# Nanobody design against a Capnocytophaga helix-turn-helix protein

The target was a DNA-binding helix-turn-helix protein from Capnocytophaga, possibly just one domain of it.

Target sequence: MKKYTNLEEATEKVDSVLTKIRKLRLAQQLSCEQMGDILGVDTTTYRRIENGQHRLRVETLITIAKALGTTIYSLLEEPNISHTLAEG

Starting nanobody (VHH), numbered sequentially along the chain: QVQLVESGGGLVQAGGSLRLSCAASERISSFVYFGWFRQAPGKEREFVAAIIYSSGKTDYADSVKGRFTISRDNNKNTISLQMNSLKPEDTAVYYCAARSQAGKWYSAANYDHWGQGTQVTVSS

Folding the sequences together gives this model.
């Protein structure tokens, strides 16, 4: 089993954050174009950011969180395992 | 409880200019976008202009393009609407509005906070 480095752990957290961002955007029926307009980038660039194919700067993350009506804390938070048990 | 207060309205002759200002009770950087709307007597409230705080991107109703300019001033904590080449049909109550999330800025239904309005009257 591979032992994770600090960088590999950070990369996995960023991927989790981007997954949450995509889910929140789709749940709110927001397009990549609308998100791009907020960030000052074109639609293709926003897609690359959301897919992990472009650098995610802290300023960008703050702006995305605000646009989606959430916080950086909520995006970085680990899932609460107690609510998972209730879905059985 | 966000408060938005418009100022700068008044009576002006056709062809003239006015500058409206919208002061916010919170930092304007805490919102995603701002808009100006107007309502003439007997008509529905209509979109005039919008600005996205983060990118500075603007949008305008076709009827005001080239004549009106929306801007933000972080130091004064205001959103402004410069109105040039005014016409009698620009006569209306002008409202400042703000939204804390993404959405379609040309739709009044997407704004969370509204000012009380300022009257603009353009005489022929």
């Amino acid at each position: 089993m591979k032992k994770y480095t600090n960088l590999e752990e950070a990369t996995e957290k960023v991927d989790s954050v981007l997954t949450k961002i995509r889910k929140l955007r789709l749940a709110q029926q927001l397009s990549c174009e609308q998100m791009g307009d907020i960030l000052g980038v074109d639609t293709t660039t926003y897609r690359r950011i959301e897919n992990g194919q472009h650098r995610l700067r802290v300023e960008t993350l703050i702006t995305i969180a605000k646009a989606l009506g959430t916080t950086i804390y909520s995006l970085l938070e680990e899932p609460n395992i107690s609510h998972t048990l209730a879905e059985g | 409880q966000v408060q938005l207060v418009e100022s700068g309205g008044g009576l002006v002759q056709a062809g003239g200019s006015l500058r409206l200002s919208c002061a916010a009770s919170e930092r304007i950087s805490s919102f995603v976008y701002f808009g100006w709307f107007r309502q003439a007597p007997g008509k529905e409230r209509e979109f005039v202009a919008a600005i996205i705080y983060s990118s500075g991107k603007t949008d305008y109703a076709d009827s005001v393009k080239g004549r009106f300019t929306i801007s933000r001033d972080n130091n004064k904590n205001t959103i402004s609407l410069q109105m040039n080449s005014l016409k009698p049909e620009d006569t209306a109550v002008y409202y400042c509005a703000a939204r804390s999330q993404a959405g379609k800025w040309y739709s009044a239904a997407n704004y969370d906070h509204w000012g009380q309005g300022t009257q603009v009257t353009v005489s022929s």

Every structure and every effect on binding described here was predicted by computation, and none was measured.

## Trial 1: S30A

The first change, S30A, removed a hydroxyl from the binder's CDR1, where Ser30 only grazed target Lys66. Predicted affinity was essentially unchanged, and the starting design remained the parent sequence. Ala30 grazed the same lysine, which suggested that the hydroxyl had been contributing little.

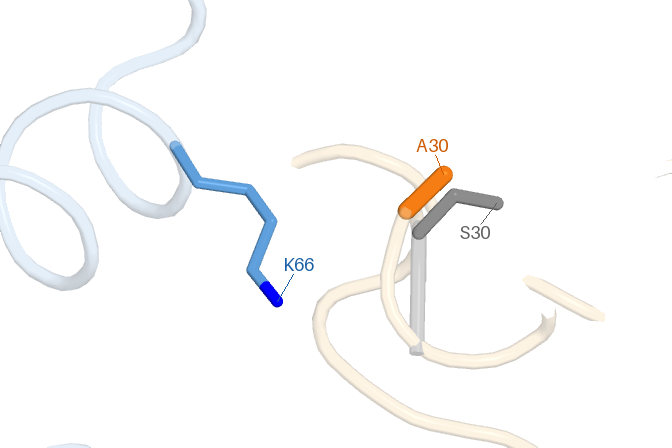
S30A beside target Lys66, with the old side chain in gray, the new one in orange and the target in blue. Dashes in these pictures mark polar contacts in a single prediction; some don't hold up in repeat predictions, and the text doesn't count them.

## Trial 2: F31L/V32I/S55L

F31L/V32I/S55L altered both CDR1 and CDR2. Binder Phe31 had made a backbone hydrogen bond to target Lys66, Val32 had rested against target Ile38 and Lys66, and Ser55 had hydrogen-bonded to the backbone of target Asp37.

Computed binding went down, and the changes were dropped. The variant could not be placed reliably on the target, so its contacts were unknown. Leucine has no hydroxyl with which to replace that of Ser55, and isoleucine may have crowded the space around position 32, but the trial did not separate these possibilities.

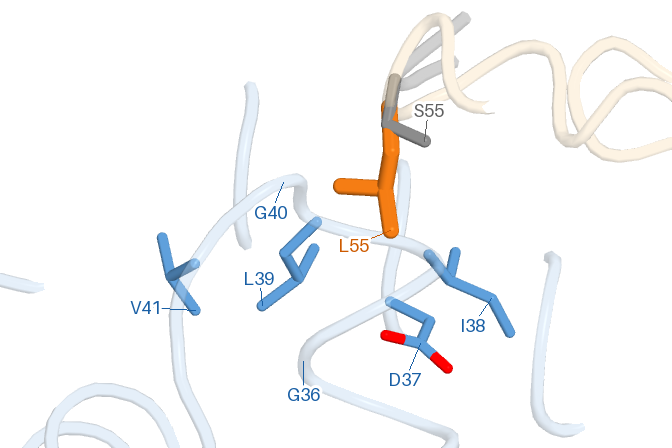
S55L laid onto the earlier design's pose, near target Asp37, Ile38, Leu39 and Gly40.

## Trial 3: S100E

S100E put a longer, acidic side chain into CDR3, at a serine that had only marginal contact with target Lys66. The variant scored below the parent sequence and was set aside.

No dependable model of the complex emerged. One might have expected a glutamate to pair with the lysine, but a glancing contact does not guarantee the geometry for a salt bridge. The known contacts did not explain the loss.

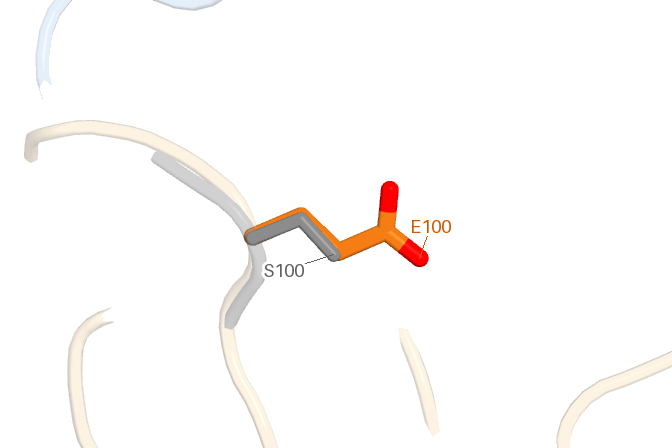
S100E laid onto the earlier design's pose, with no target residue close enough to be drawn.

## Trial 4: S54A/Q101G/W105Y/Y106P

S54A/Q101G/W105Y/Y106P combined a CDR2 change with three in CDR3. In the binder, Ser54 had hydrogen-bonded to the backbone of target Ile38, Gln101 had lain against target Gly69, and Trp105 against target Asp37. Tyr106 had no lasting contact.

This was a poorer predicted binder, and it was not kept. Its position on the target was uncertain. The changes removed a hydroxyl and trimmed contacting side chains, while a new glycine and proline could have reshaped CDR3. Any of these might have been responsible.

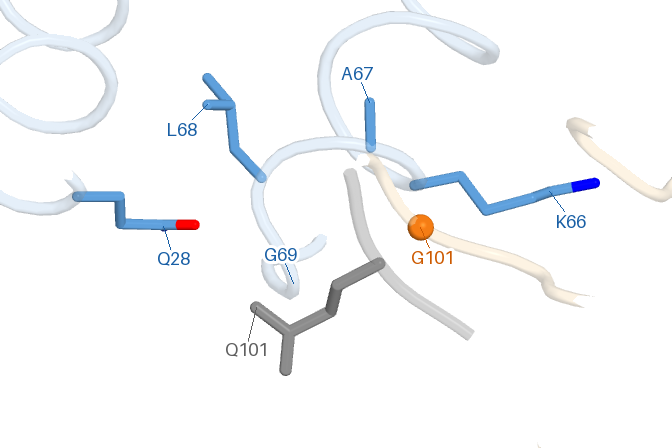
Q101G with target Gln28 and the stretch from Lys66 to Gly69.

## Trial 5: F31Y/S54T/Q101L

F31Y/S54T/Q101L added a hydroxyl to binder Phe31, whose backbone bonded to target Lys66, and a methyl group to Ser54, which bonded to the backbone of target Ile38. It also replaced Gln101, next to target Gly69, with a hydrophobic residue.

The calculation disfavored the combination, leaving the parent sequence in place. With no trustworthy binding mode, the cause stayed open. Threonine still carried a hydroxyl, so keeping that group at position 54 was not enough to preserve predicted binding in this combination.

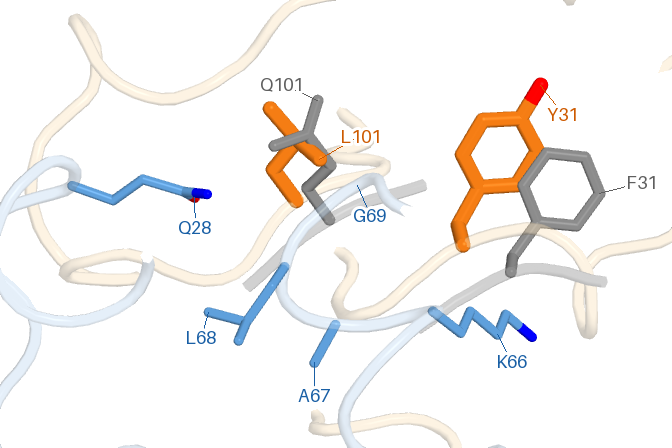
Q101L and F31Y with target Gln28, Lys66, Ala67 and Gly69.

## Trial 6: S54R/R99L/Q101P/S107T

In S54R/R99L/Q101P/S107T, the binder residues with established contacts were Ser54, at the backbone of target Ile38, and Gln101, at target Gly69. Arg99 and Ser107 in CDR3 did not consistently reach the target.

Predicted affinity was lower, and the variant was discarded. It gave no well-defined complex. Arginine may have been too large for a site so near the target's main chain, or proline at 101 may have bent CDR3 unfavorably, though neither was tested alone.

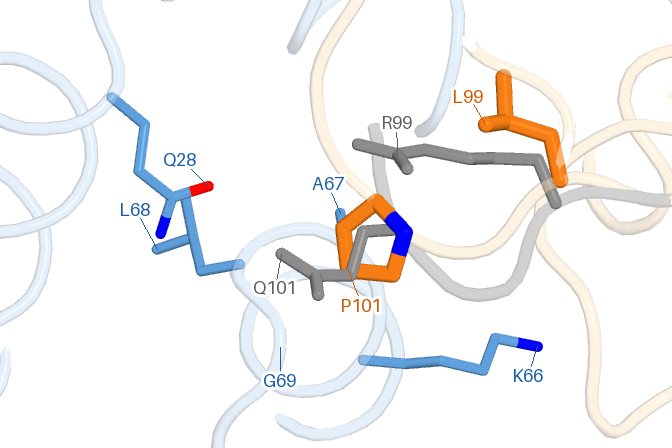
Q101P and R99L laid onto the earlier design's pose, with target Gln28 and Lys66 through Gly69.

## Trial 7: S55V/Q101L/G103W

S55V/Q101L/G103W made three binder positions more hydrophobic. Ser55 had bonded to the backbone of target Asp37, Gln101 had contacted target Gly69, and Gly103 had brushed target Leu30 and Gln34.

The variant scored below the parent sequence, which was retained. How it would sit on the target was unresolved. Valine could not supply the serine's side-chain hydrogen bond, and tryptophan needed far more room than glycine, so lost polar contact and crowding were both plausible.

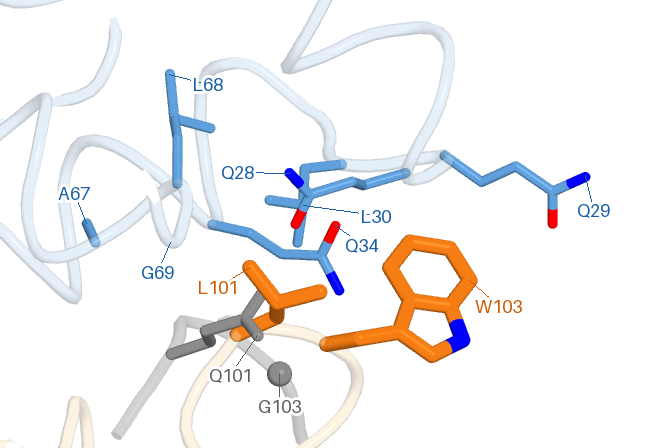
Q101L and G103W with target Gln28, Leu30, Gln34, Ala67 and Gly69.

## Trial 8: I52D/Q101Y/G103D/W105Y

I52D/Q101Y/G103D/W105Y introduced two acids and two tyrosines. Binder Ile52 had packed against target Asp37 and Ile38, and Trp105 against Asp37. Gln101 had touched target Gly69, while Gly103 lay at the edge of target Leu30 and Gln34.

Computed binding fell, and none of these changes was carried forward. The model gave no credible placement. A carboxylate at 52 would have faced an acid and a hydrophobic side chain, an unpromising setting, but the other changes could have mattered as much.

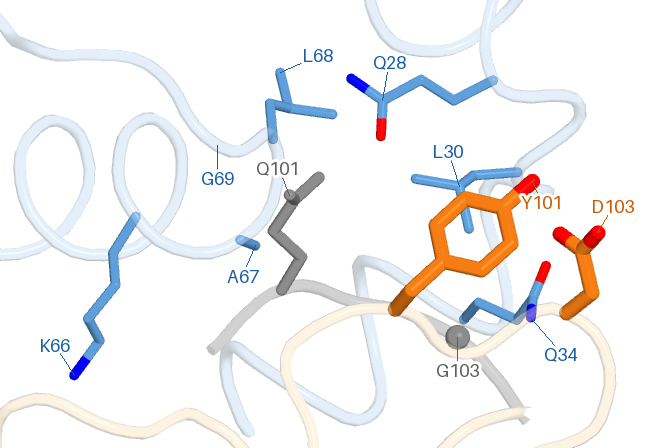
Q101Y and G103D laid onto the earlier design's pose, with target Gln28, Leu30, Gln34 and Gly69.

## Trial 9: S54P/S100R/Q101R

S54P/S100R/Q101R placed a proline in CDR2 and adjacent arginines in CDR3. Binder Ser54 had hydrogen-bonded to the backbone of target Ile38, Ser100 had skimmed target Lys66, and Gln101 had rested on target Gly69.

Predicted affinity was higher, and this variant became the parent sequence. Pro54 gave up the hydrogen bond and nestled against target Ile38 and Thr63. Arg101 kept the Gly69 contact and reached target Gln28 with a hydrogen bond, whereas Arg100 still only skimmed Lys66.

Proline's compact ring probably suited the nonpolar surfaces of Ile38 and Thr63, and arginine offered both length and hydrogen-bond donors. The credit could not be divided among the changes, but the serine's hydrogen bond at 54 was evidently dispensable.

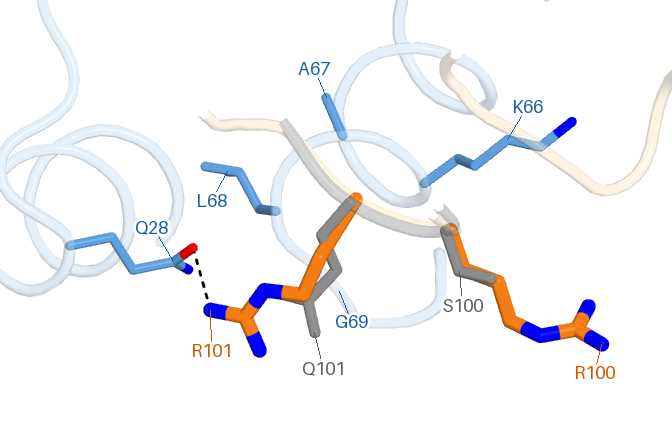
Q101R and S100R with target Gln28, Lys66, Ala67 and Gly69.

## Trial 10: R99M

R99M removed a positive charge from CDR3, at a residue with no persistent target contact. The variant scored level with the parent sequence and was not adopted.

Met99 also stayed clear of the target. Elsewhere, binder Tyr33 came to lie against target Ile38, perhaps through a small adjustment of the loops, but that added contact brought no clear predicted benefit.

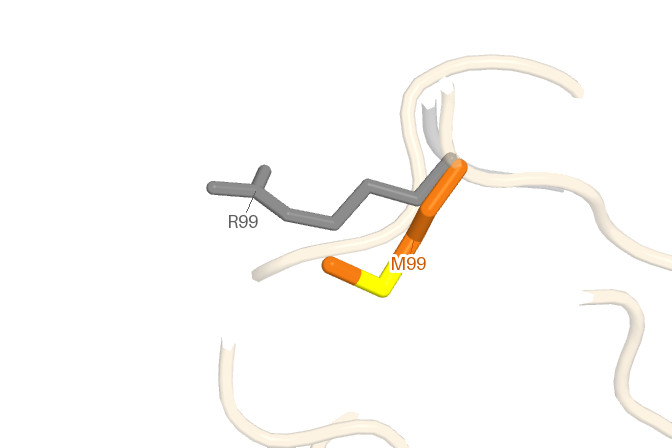
R99M, with no target residue near enough to be shown.

## Trial 11: N110D

N110D exchanged an amide for a carboxylate of similar size at a CDR3 position that made no steady contact with the target. Computed binding went up, and Asp110 joined the parent sequence.

The aspartate did not engage the target either, so the contacts offered no explanation. An effect on the conformation or charge balance of this arginine-rich loop was possible, though only as an inference.

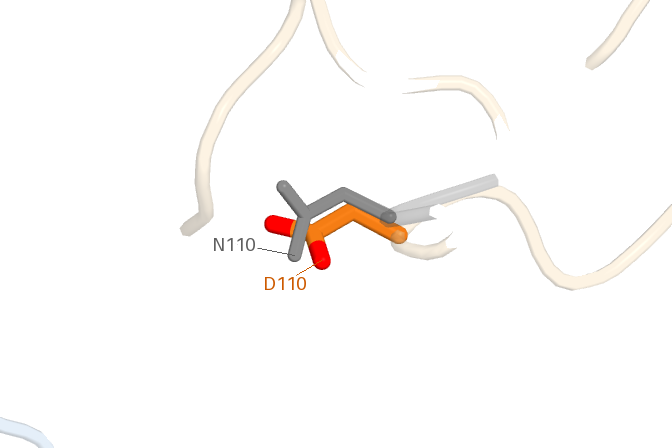
N110D, with no target residue within drawing distance.

## Trial 12: G103R

G103R gave a long, charged side chain to binder Gly103, which had lightly touched target Leu30 and Gln34. The result was a much poorer predicted binder, and the glycine was kept.

The variant had no reliable bound arrangement. Because this change stood alone, the loss could be assigned to position 103. There may have been no room for a side chain, or the loop may have needed backbone angles that glycine adopts most easily. Either reading fitted the earlier combinations containing tryptophan or aspartate here.

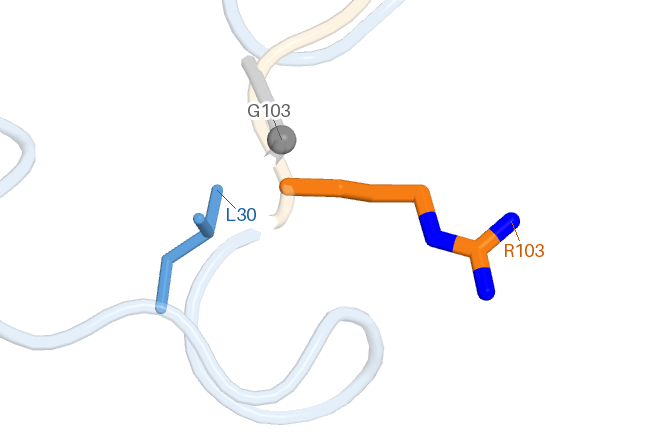
G103R beside target Leu30.

## Trial 13: V32F/S55R/R101G/G103L

V32F/S55R/R101G/G103L touched all three CDRs. Binder Val32 had packed against target Ile38 and Lys66. Ser55 had bonded to the backbone of target Asp37 and now also made a main-chain hydrogen bond with Ile38. Arg101 had contacted target Gly69, and Gly103 had bordered Leu30 and Gln34.

The calculation strongly disfavored this variant, and the parent sequence stood. No convincing complex was obtained. Small residues at the interface had been enlarged while the side chain at 101 was removed. Replacing Gly103 might have sufficed, given the preceding trial, so little could be concluded about the rest.

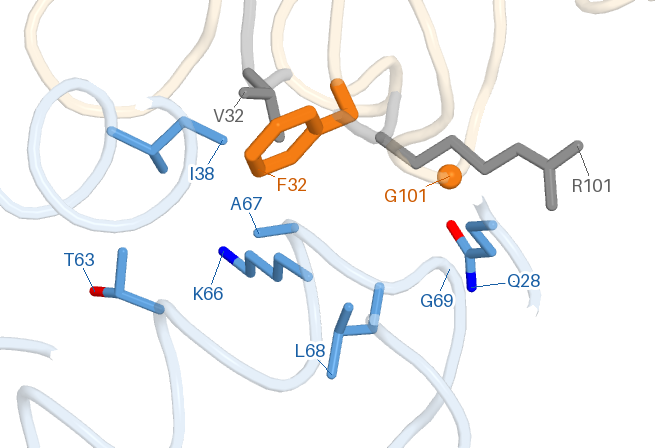
V32F and R101G with target Gln28, Ile38, Thr63, Lys66 and Gly69.

## Trial 14: F31G/I52Y/R101K

F31G/I52Y/R101K removed the ring of binder Phe31, which by then only grazed target Lys66. It also put an aromatic residue in place of Ile52, against target Asp37 and Ile38, and a lysine in place of Arg101, against target Gly69.

Predicted affinity was far lower, and the changes were abandoned. The binding mode was again indeterminate. Glycine could have loosened CDR1, tyrosine could have crowded Ile38, and lysine kept the charge at 101 without arginine's reach or hydrogen-bonding geometry.

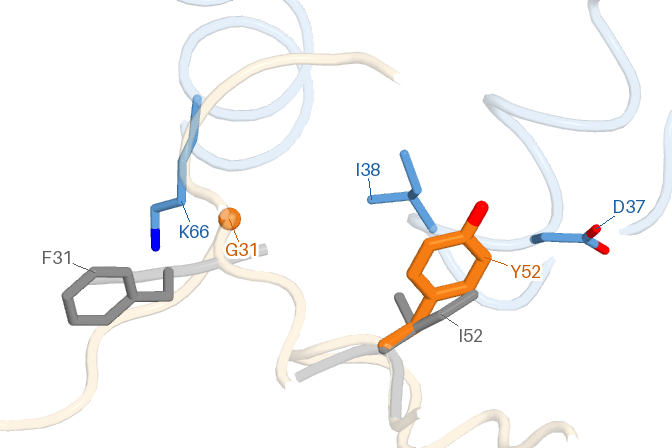
I52Y and F31G laid onto the earlier design's pose, with target Asp37, Ile38 and Lys66.

## Trial 15: I52T/Y53I/R99M/S107V

Of the binder residues altered in I52T/Y53I/R99M/S107V, only Ile52 had held a steady contact, with target Asp37 and Ile38. Tyr53 in CDR2 and Arg99 and Ser107 in CDR3 had none.

The variant scored above the parent sequence and replaced it. Thr52 still met Ile38 but no longer Asp37, and the other new residues stayed off the target. Binder Lys57 also lost its salt bridge to Asp37.

Threonine, branched like isoleucine but smaller and uncharged, may have fitted where aspartate and tyrosine did not. Still, no new contact explained the gain and no change could be singled out; R99M alone had been neutral in an earlier parent sequence.

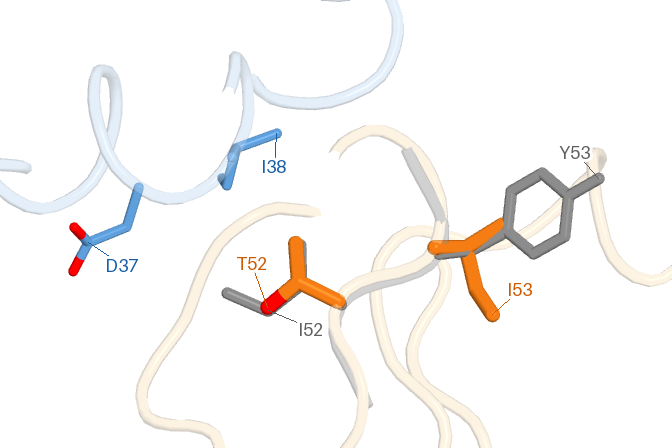
I52T and Y53I with target Asp37 and Ile38.

## Trial 16: I28T/F34M/D112G

I28T/F34M/D112G changed binder Ile28 and Phe34 in CDR1 and Asp112 in CDR3, none of which regularly touched the target. The calculation favored the variant, and all three changes were carried forward.

The replacements made no steady target contacts either. They may have influenced how the loops were supported, but the interface itself did not account for the result.

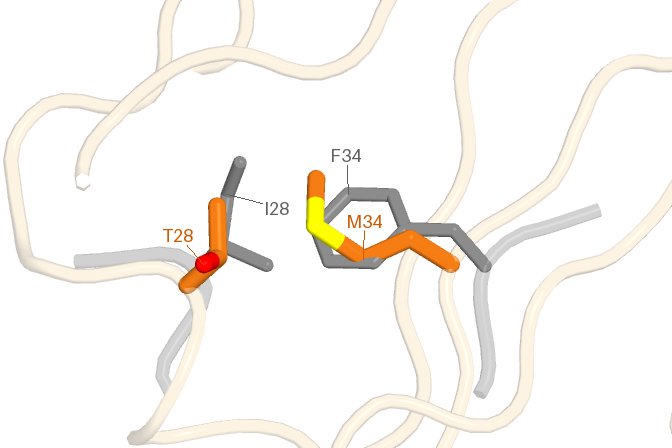
I28T and F34M, with no target residue close enough to appear.

## The final design

The variant from trial 16 was the best overall. It was a far better predicted binder than the starting nanobody, and its interface was modelled with confidence.

Final sequence: QVQLVESGGGLVQAGGSLRLSCAASERTSSFVYMGWFRQAPGKEREFVAAITIPSGKTDYADSVKGRFTISRDNNKNTISLQMNSLKPEDTAVYYCAAMRRAGKWYVAADYGHWGQGTQVTVSS

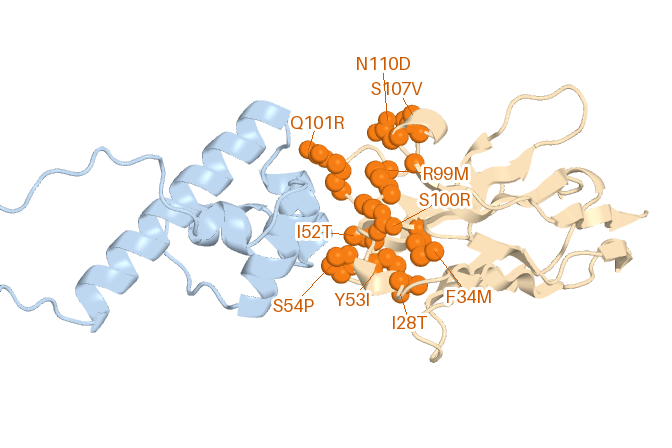
The whole final complex, with the target in pale blue, the binder in pale orange and the side chains that differ from the start as orange spheres.

## What this target wants from a binder

The predictions favored compact side chains around target Ile38, which was enclosed by binder Val32, Tyr33, Thr52 and Pro54. Val32 also leaned on target Lys66, and Pro54 on Thr63. Main-chain atoms supplied much of the polar recognition: binder Ser29 made a backbone hydrogen bond to Lys66, and Ser55 bonded to the backbones of Asp37 and Ile38. Binder Lys57 lay against Asp37, but its salt bridge could be lost in an improved design.

In CDR3, the favored arrangement had a long hydrogen-bond donor, Arg101, lying over target Gly69 and reaching Gln28. Next came the small Ala102, tucked against target Leu30 and Ala67 and bonded main chain to main chain with the latter, and then a glycine at 103.

The clearest things to avoid were arginine at 103 and glutamate at 100, each disfavored on its own. Larger residues at 32 and 55, and an acid or aromatic at 52, appeared only in disfavored combinations, so those warnings were less certain. Positions away from the target also deserved attention, since Asp110 raised predicted affinity without any steady contact of its own.